Student: The site on this target, Glutaredoxin 1 from Halomonas, features a phenylalanine lying between two closely spaced cysteines. The binder is a nanobody, and numbering runs sequentially along each chain rather than by an antibody scheme.

The target sequence is MLLAKASQLRHNGRNFLLKAYYFKGALPMFVVIFGRMSCPFCVRAKQLADHLESTGKIEGYRYVDMPTEGVTKEDIAKTAGKPIHTVPQIFVDQQHIGGFTEFDHYVRNKQLLAS

The starting nanobody is EVQLVESGGGLVQPGGSLRLSCAASGFTVYDYAIAWFRQAPGKEREGVSGIISFDGSTYYADSVKGRFTISSDNAKNTVYLQMNSLRPEDTAVYYCARSKGDPFGPLDESGFDYWGKGTLVTVSS

Here is the predicted structure of the unmutated complex.
Amino acid sequence: MLLAKASQLRHNGRNFLLKAYYFKGALPMFVVIFGRMSCPFCVRAKQLADHLESTGKIEGYRYVDMPTEGVTKEDIAKTAGKPIHTVPQIFVDQQHIGGFTEFDHYVRNKQLLAS
Amino acid sequence: EVQLVESGGGLVQPGGSLRLSCAASGFTVYDYAIAWFRQAPGKEREGVSGIISFDGSTYYADSVKGRFTISSDNAKNTVYLQMNSLRPEDTAVYYCARSKGDPFGPLDESGFDYWGKGTLVTVSS
Repeated sequence: MLLAKASQLRHNGRNFLLKAYYFKGALPMFVVIFGRMSCPFCVRAKQLADHLESTGKIEGYRYVDMPTEGVTKEDIAKTAGKPIHTVPQIFVDQQHIGGFTEFDHYVRNKQLLAS
Repeated sequence: EVQLVESGGGLVQPGGSLRLSCAASGFTVYDYAIAWFRQAPGKEREGVSGIISFDGSTYYADSVKGRFTISSDNAKNTVYLQMNSLRPEDTAVYYCARSKGDPFGPLDESGFDYWGKGTLVTVSS
């Protein structure tokens, strides 16, 4: 399924950004990572998501290169409901988790609760 | 509680050296971006150098390249700024700060969420 670019879906900053990356029929848990190329924390976030997918802990993930896709920090801030100042920014099932540190903690806490 | 404590400031003559320390508690420096900023009297605070310990990435402002070296000692949970060939224009209060990610500008202070109280460096003859 081909999704429209986030810039084409931008309306008033509510949930339109996520609609570009959370397509109809997506199954939980699906992760969207907003970042940029050559960002150390972004690489770490992508590696964690790759691992989770390969071990069956998440259904899949999408890595969004913000410059290539025309996504701005303002787009993400409106969607998250708060200012952002760093990359990456991670959503799990459309909920803003935060950056890599929050994503790592979310993953660890989720696994502890699943035991 | 997250804390950053700077030390190592003082009075030094031009051409001299100082090593600043940023001792962290409440988190592991290995997992964060740590940067030094400085603020001279009457000037805006500016980024000096940064390090991401887990992959070894380092950043330097053009004004300090070749003179300053940032490093970390993960066992001591401490980041260092070795300042060589000091100049009067390096006179400032030096702060260390932590970020949970990569700021949009690599030394953009808005990307840093915890700050130390600073240590004064004075370069004067």

How do they meet?

Tutor: Every structure and effect on binding here comes from prediction, not laboratory measurement. That phenylalanine, the target's Phe41, shares a helix with Pro40 and Arg44, and the binder's CDR1 and CDR2 cover this patch. CDR3 reaches the target's Arg36, Cys39 and the loop from Ile84 to Val87.

Student: What does Y32I/I52T/G101A/S110N do in the first round?

Tutor: It ranks far worse than the start, with no reliable pose. The mutations span all three CDRs, replacing the binder's Ile52, which rests on the target's Pro40 and Phe41, and Ser110, which lies against the target's His85. Tyr32 and Gly101 make only light contact. No single mutation can be blamed.

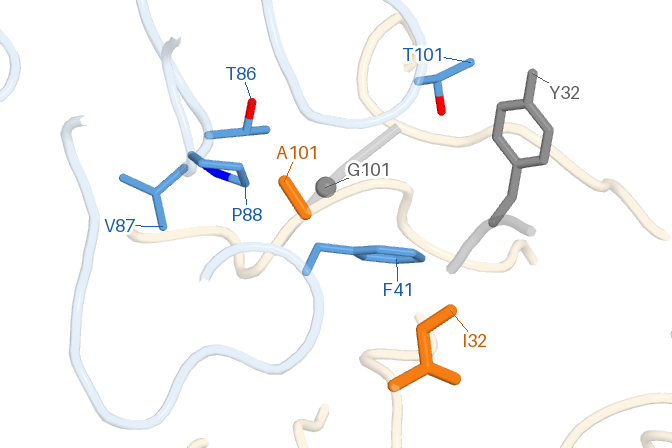
G101A and Y32I near the target's Phe41, Thr86, Val87 and Thr101, with old side chains gray, new ones orange and target residues blue. In every panel, a dashed line is a polar contact in that particular model; the discussion ignores those that don't recur across predictions.

Student: And Y32S/Y59L/F104L/S110F?

Tutor: That scores far below the start. The binder's Phe104, in CDR3, nestles among the target's Met66, Lys73 and Ile84 to Val87. Leucine keeps most of this and adds backbone hydrogen bonds, but misses Met66. Ser32 and Leu59 give up faint contacts, while Phe110 still meets the target's His85. Leucine's shorter reach may matter, though it is not tested alone.

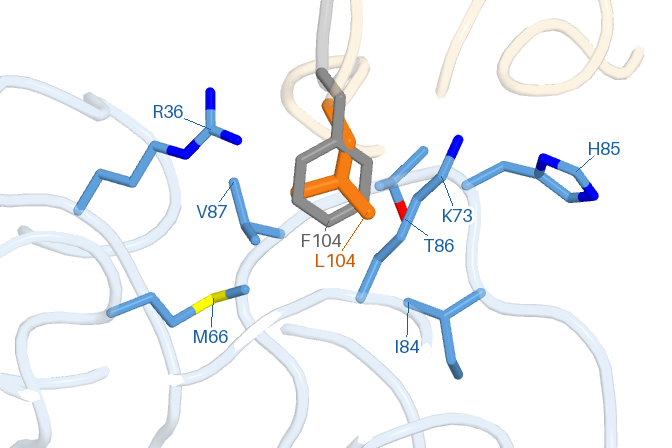
F104L among the target's Arg36, Met66, Lys73 and Ile84 to Val87.

Student: What about G101W alone, in CDR3?

Tutor: Computed binding goes down sharply, and the nanobody has no dependable placement. Its Gly101 skims the target's Phe41, Thr86 and Val87, where the largest side chain probably cannot fit.

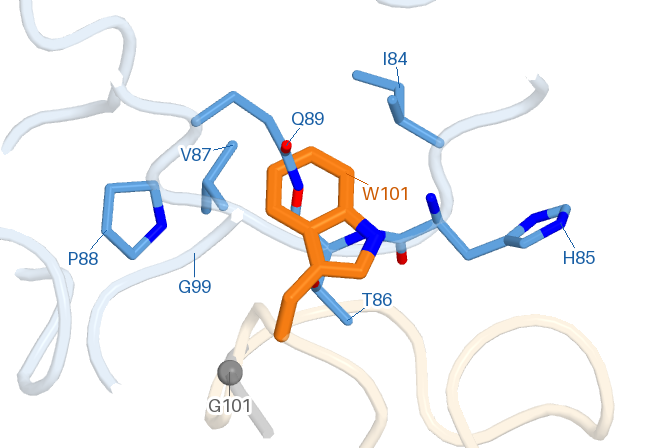
G101W laid onto the earlier pose, beside the target's His85 to Gln89.

Student: Next door, how does D102S fare?

Tutor: It ranks far worse. Serine keeps the backbone hydrogen bond to the target's Val87 but loses aspartate's packing against Cys39. The pose shifts, and the binder's Pro103 loses its backbone hydrogen bond to the target's Arg36. The aspartate side chain seems to help seat the loop.

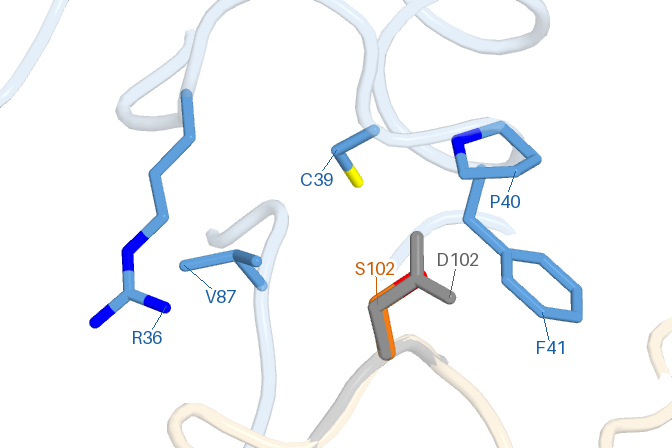
D102S with the target's Arg36, Cys39 and Val87.

Student: What happens with G101S?

Tutor: It also scores far below the start, without a trustworthy pose. Since even serine is costly, I infer that this spot by the target's Thr86 and Val87 is very tight, or that CDR3 needs a backbone shape that glycine adopts most easily.

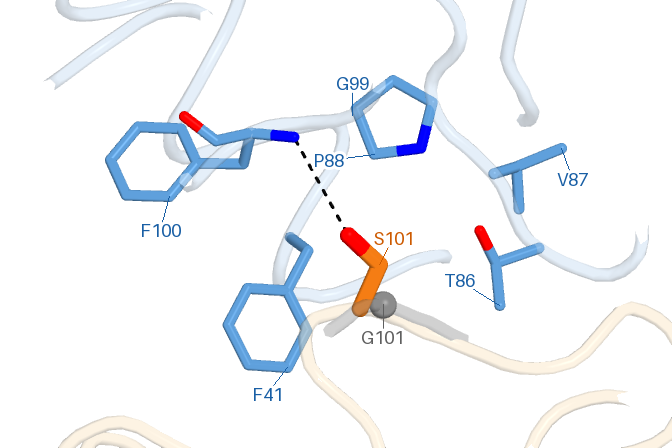
G101S near the target's Phe41, Thr86 and Val87.

Student: How about D102Y/F104R/S110I/G111S, all in CDR3?

Tutor: Computed binding drops steeply, and no convincing complex forms. The binder gives up both Asp102 and Phe104, and alters two residues beside the target's His85. Arginine would bring positive charge near the target's Lys73, a plausible problem that cannot be separated from the rest.

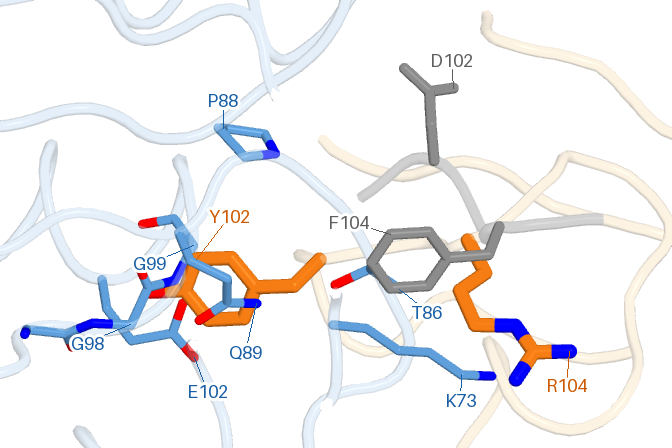
D102Y and F104R laid onto the earlier pose, with the target's Lys73, Thr86, Pro88 and Gln89.

Student: What does F54Y do in CDR2?

Tutor: It ranks far worse, leaving the pose uncertain. The binder's Phe54 lies against the target's Pro40, Phe41 and Arg44. Tyrosine adds only a hydroxyl, but that group may be hard to fit or to satisfy with a hydrogen bond there.

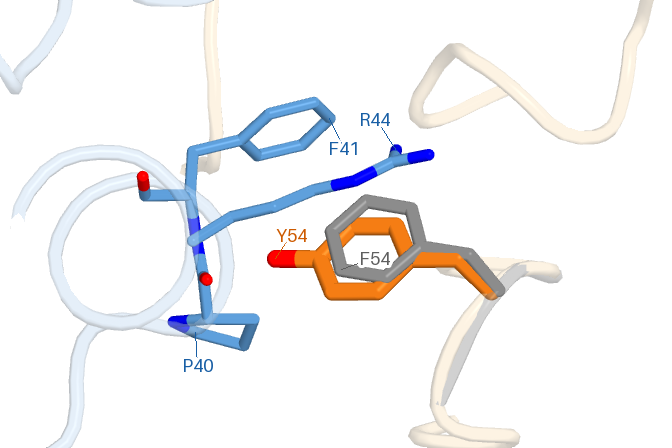
F54Y laid onto the earlier pose, against the target's Pro40, Phe41 and Arg44.

Student: And the reverse exchange in CDR1, Y32F?

Tutor: This scores above the start and becomes the current lead. Both rings merely graze the target's Phe41 and Thr101, so the contacts do not explain the gain.

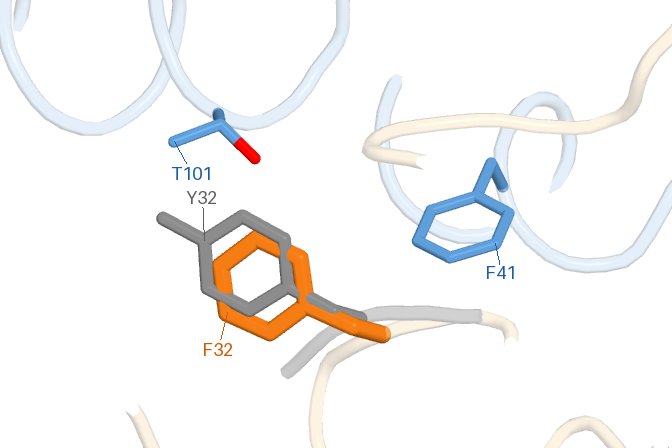
Y32F beside the target's Phe41 and Thr101.

Student: With Phe32 in place, what about A33L/D55G/K100L/P103T?

Tutor: Computed binding goes up, and all four mutations carry forward. In CDR1, Leu33 presses on the target's Phe41, which alanine only brushes in the preceding lead. In CDR3, Thr103 makes a backbone hydrogen bond to the target's Arg36, where proline's contact has become faint. Meanwhile Gly55 loosens contact with the target's Pro40, and Leu100 gives up lysine's salt bridge to the target's Glu102. Better nonpolar coverage of Phe41 may help, but the credit belongs to the set.

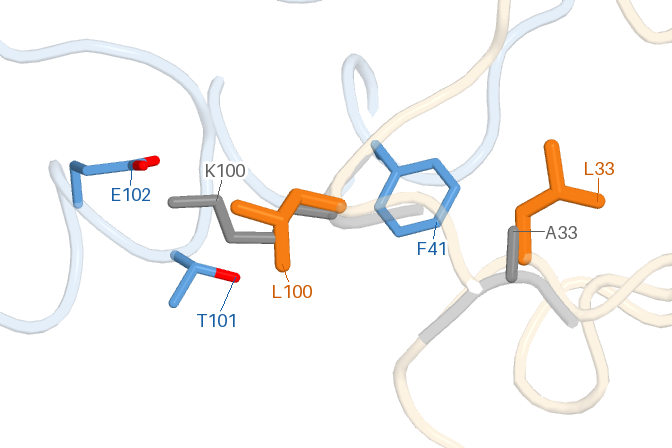
K100L and A33L with the target's Phe41, Thr101 and Glu102.

Student: How does D31Y compare?

Tutor: It falls far below the current lead, and the pose becomes unreliable. The binder's Asp31, in CDR1, forms a salt bridge with the target's Arg44. Neutral tyrosine cannot replace that pairing, which likely helps position the loop.

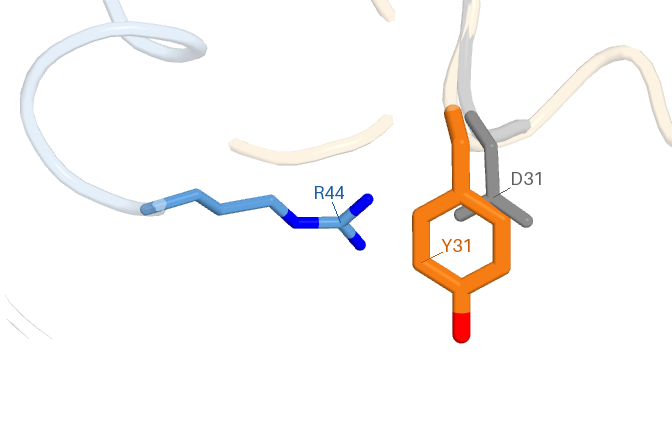
D31Y laid onto the earlier pose, near the target's Arg44.

Student: And D108E, in CDR3?

Tutor: It ranks about level with the current lead and is not kept. Aspartate has no consistent target contact, while the longer glutamate reaches the target's Lys73 to form a salt bridge. Perhaps water competes well enough for those charges to cancel any benefit.

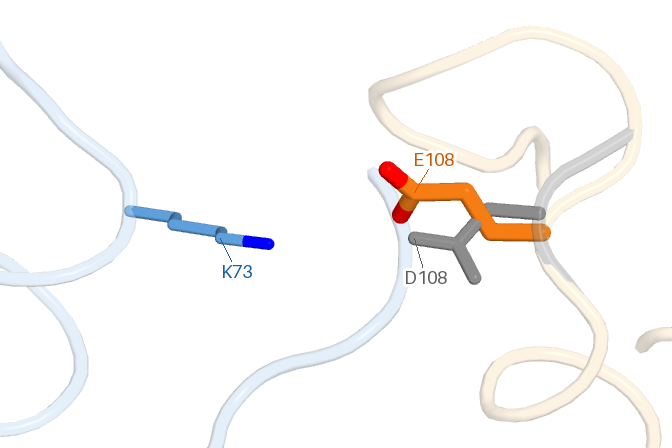
D108E with the target's Lys73.

Student: What comes of Y30H/G101K/F104H/G111A?

Tutor: Computed binding goes down a long way, with no credible pose. The binder's Tyr30 only grazes the target's Arg44, and Gly111 the target's His85 and Thr86. Losing Gly101 could be enough, given the earlier rounds, and histidine is a smaller, more polar substitute for Phe104.

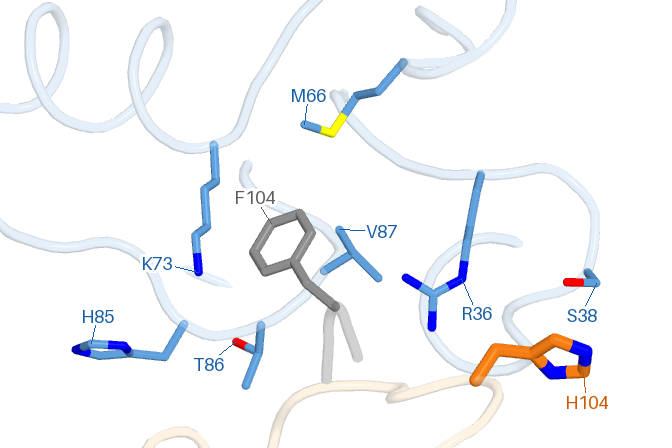
F104H laid onto the earlier pose, among the target's Arg36, Met66, Lys73 and His85 to Val87.

Student: Back in CDR1, what does F32A do?

Tutor: It ranks better and becomes the current lead. Alanine still brushes the target's Phe41 but no longer Thr101, against which the binder's Leu100 now settles. Removing the ring may make room for that leucine, so a small side chain could help by letting another residue fit.

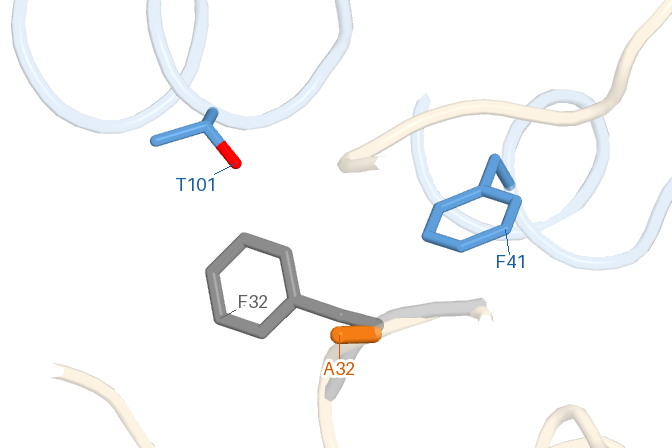
F32A near the target's Phe41 and Thr101.

Student: From there, how about F54I/L100F/F104I/S110A?

Tutor: It scores far below the current lead. The binder's Ile54 and Leu33 no longer pack against the target's Phe41, and its Phe100 only skims Thr101. Ile104 gains a backbone hydrogen bond to the target's His85 but misses Met66, and Ala110 loses serine's hydrogen bond to His85. All the replacements are nonpolar, which suggests that shape matters as well as hydrophobicity.

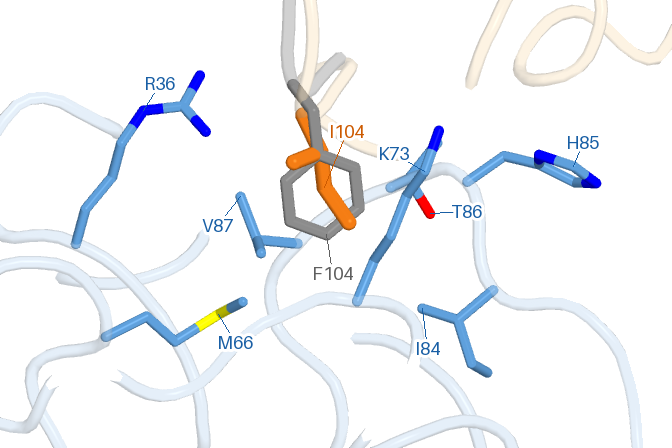
F104I among the target's Met66, Lys73 and Ile84 to Val87.

Student: And Y30T/G101V/D102L/F104Q?

Tutor: That ranks far worse, with no settled pose. In the current lead, the binder's Asp102 also forms a salt bridge with the target's Arg36, which leucine cannot do. Gly101, the Phe104 ring and Tyr30's light contact disappear too, so the cause is unresolved.

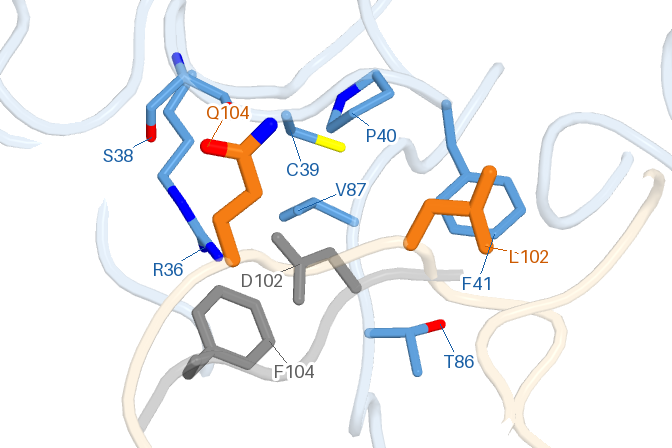
D102L and F104Q laid onto the earlier pose, with the target's Arg36, Cys39, Thr86 and Val87.

Student: What about G101M?

Tutor: Computed binding falls heavily, and again the placement is unreliable. Methionine is flexible, yet it apparently suits the space by the target's Phe41, Thr86 and Val87 no better than tryptophan or serine does.

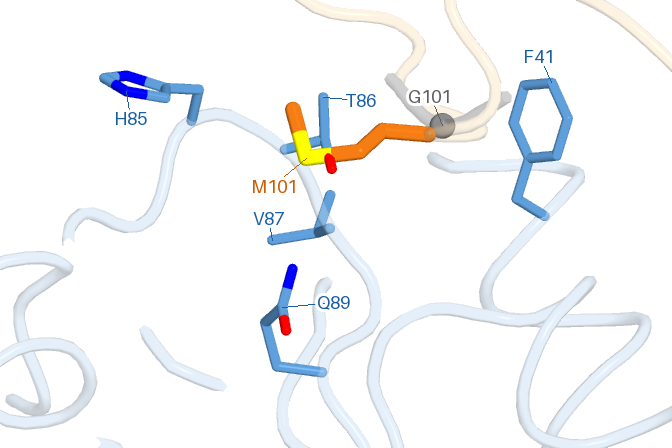
G101M laid onto the earlier pose, beside the target's Phe41, Thr86 and Val87.

Student: How does T103Y turn out?

Tutor: It scores far below the current lead. Tyrosine keeps the backbone hydrogen bond to the target's Arg36 and adds packing on Thr86. However, the binder's Phe104 now leans on Arg36 and loses the target's Ile84, His85 and Thr86. The new ring seems to displace a more valuable neighbor.

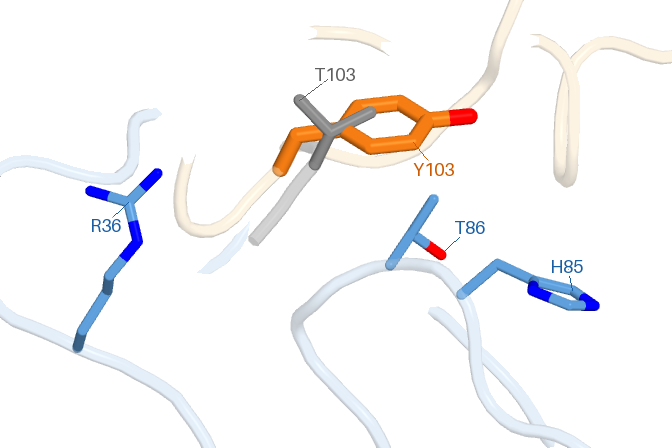
T103Y with the target's Arg36, His85 and Thr86.

Student: And F54Y/G101N/D102E/F104L?

Tutor: It ranks far worse, although a pose does form. The binder's Asn101 meets the target's Thr86 and Val87 and hydrogen bonds to the backbone of the target's Phe100. Glu102 keeps aspartate's contacts and adds Phe41. But Tyr54 loses the target's Phe41, Leu104 loses packing on Met66 and Val87 while gaining backbone hydrogen bonds, and Ser110 loses its hydrogen bond to His85. The new contacts apparently do not make up for those losses.

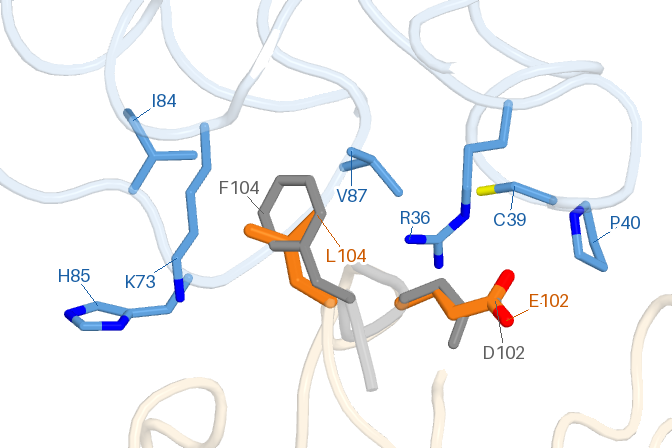
F104L and D102E with the target's Arg36, Cys39, Lys73, His85 and Val87.

Student: Which design comes out best overall?

Tutor: The one carrying Y32A/A33L/D55G/K100L/P103T. It ranks far better than the start, and its predicted interface is confident.

Its sequence is EVQLVESGGGLVQPGGSLRLSCAASGFTVYDALIAWFRQAPGKEREGVSGIISFGGSTYYADSVKGRFTISSDNAKNTVYLQMNSLRPEDTAVYYCARSLGDTFGPLDESGFDYWGKGTLVTVSS

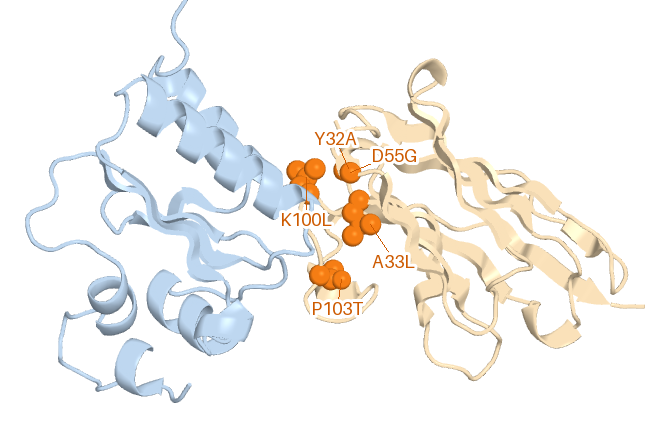
The whole final complex, with the target pale blue, the binder pale orange and side chains that differ from the start as orange spheres.

Student: So what does this target want from a binder?

Tutor: The predictions favor nonpolar cover over the target's Pro40 and Phe41, supplied by the binder's Ile52 and Phe54, with Leu33 joining them on Phe41. They also favor aspartates at binder positions 31 and 102, paired with the target's Arg44 and Arg36. Asp102 additionally rests on Cys39 and bonds to the Val87 backbone.

The binder's Phe104 spans the target's Met66, Lys73 and Ile84 to Val87. Every design replacing it ranks far worse, though always with other mutations present. Around it, the best design uses compact polar residues, Thr103 by the target's Arg36 and Ser110 by His85. Glycine is favored at binder position 101, and alanine at 32, where it appears to let Leu100 reach the target's Thr101.

The predictions argue against a side chain at binder position 101, tyrosine at 54 or 103, and loss of either key aspartate. An added contact, even a salt bridge to the target's Lys73, need not improve predicted binding.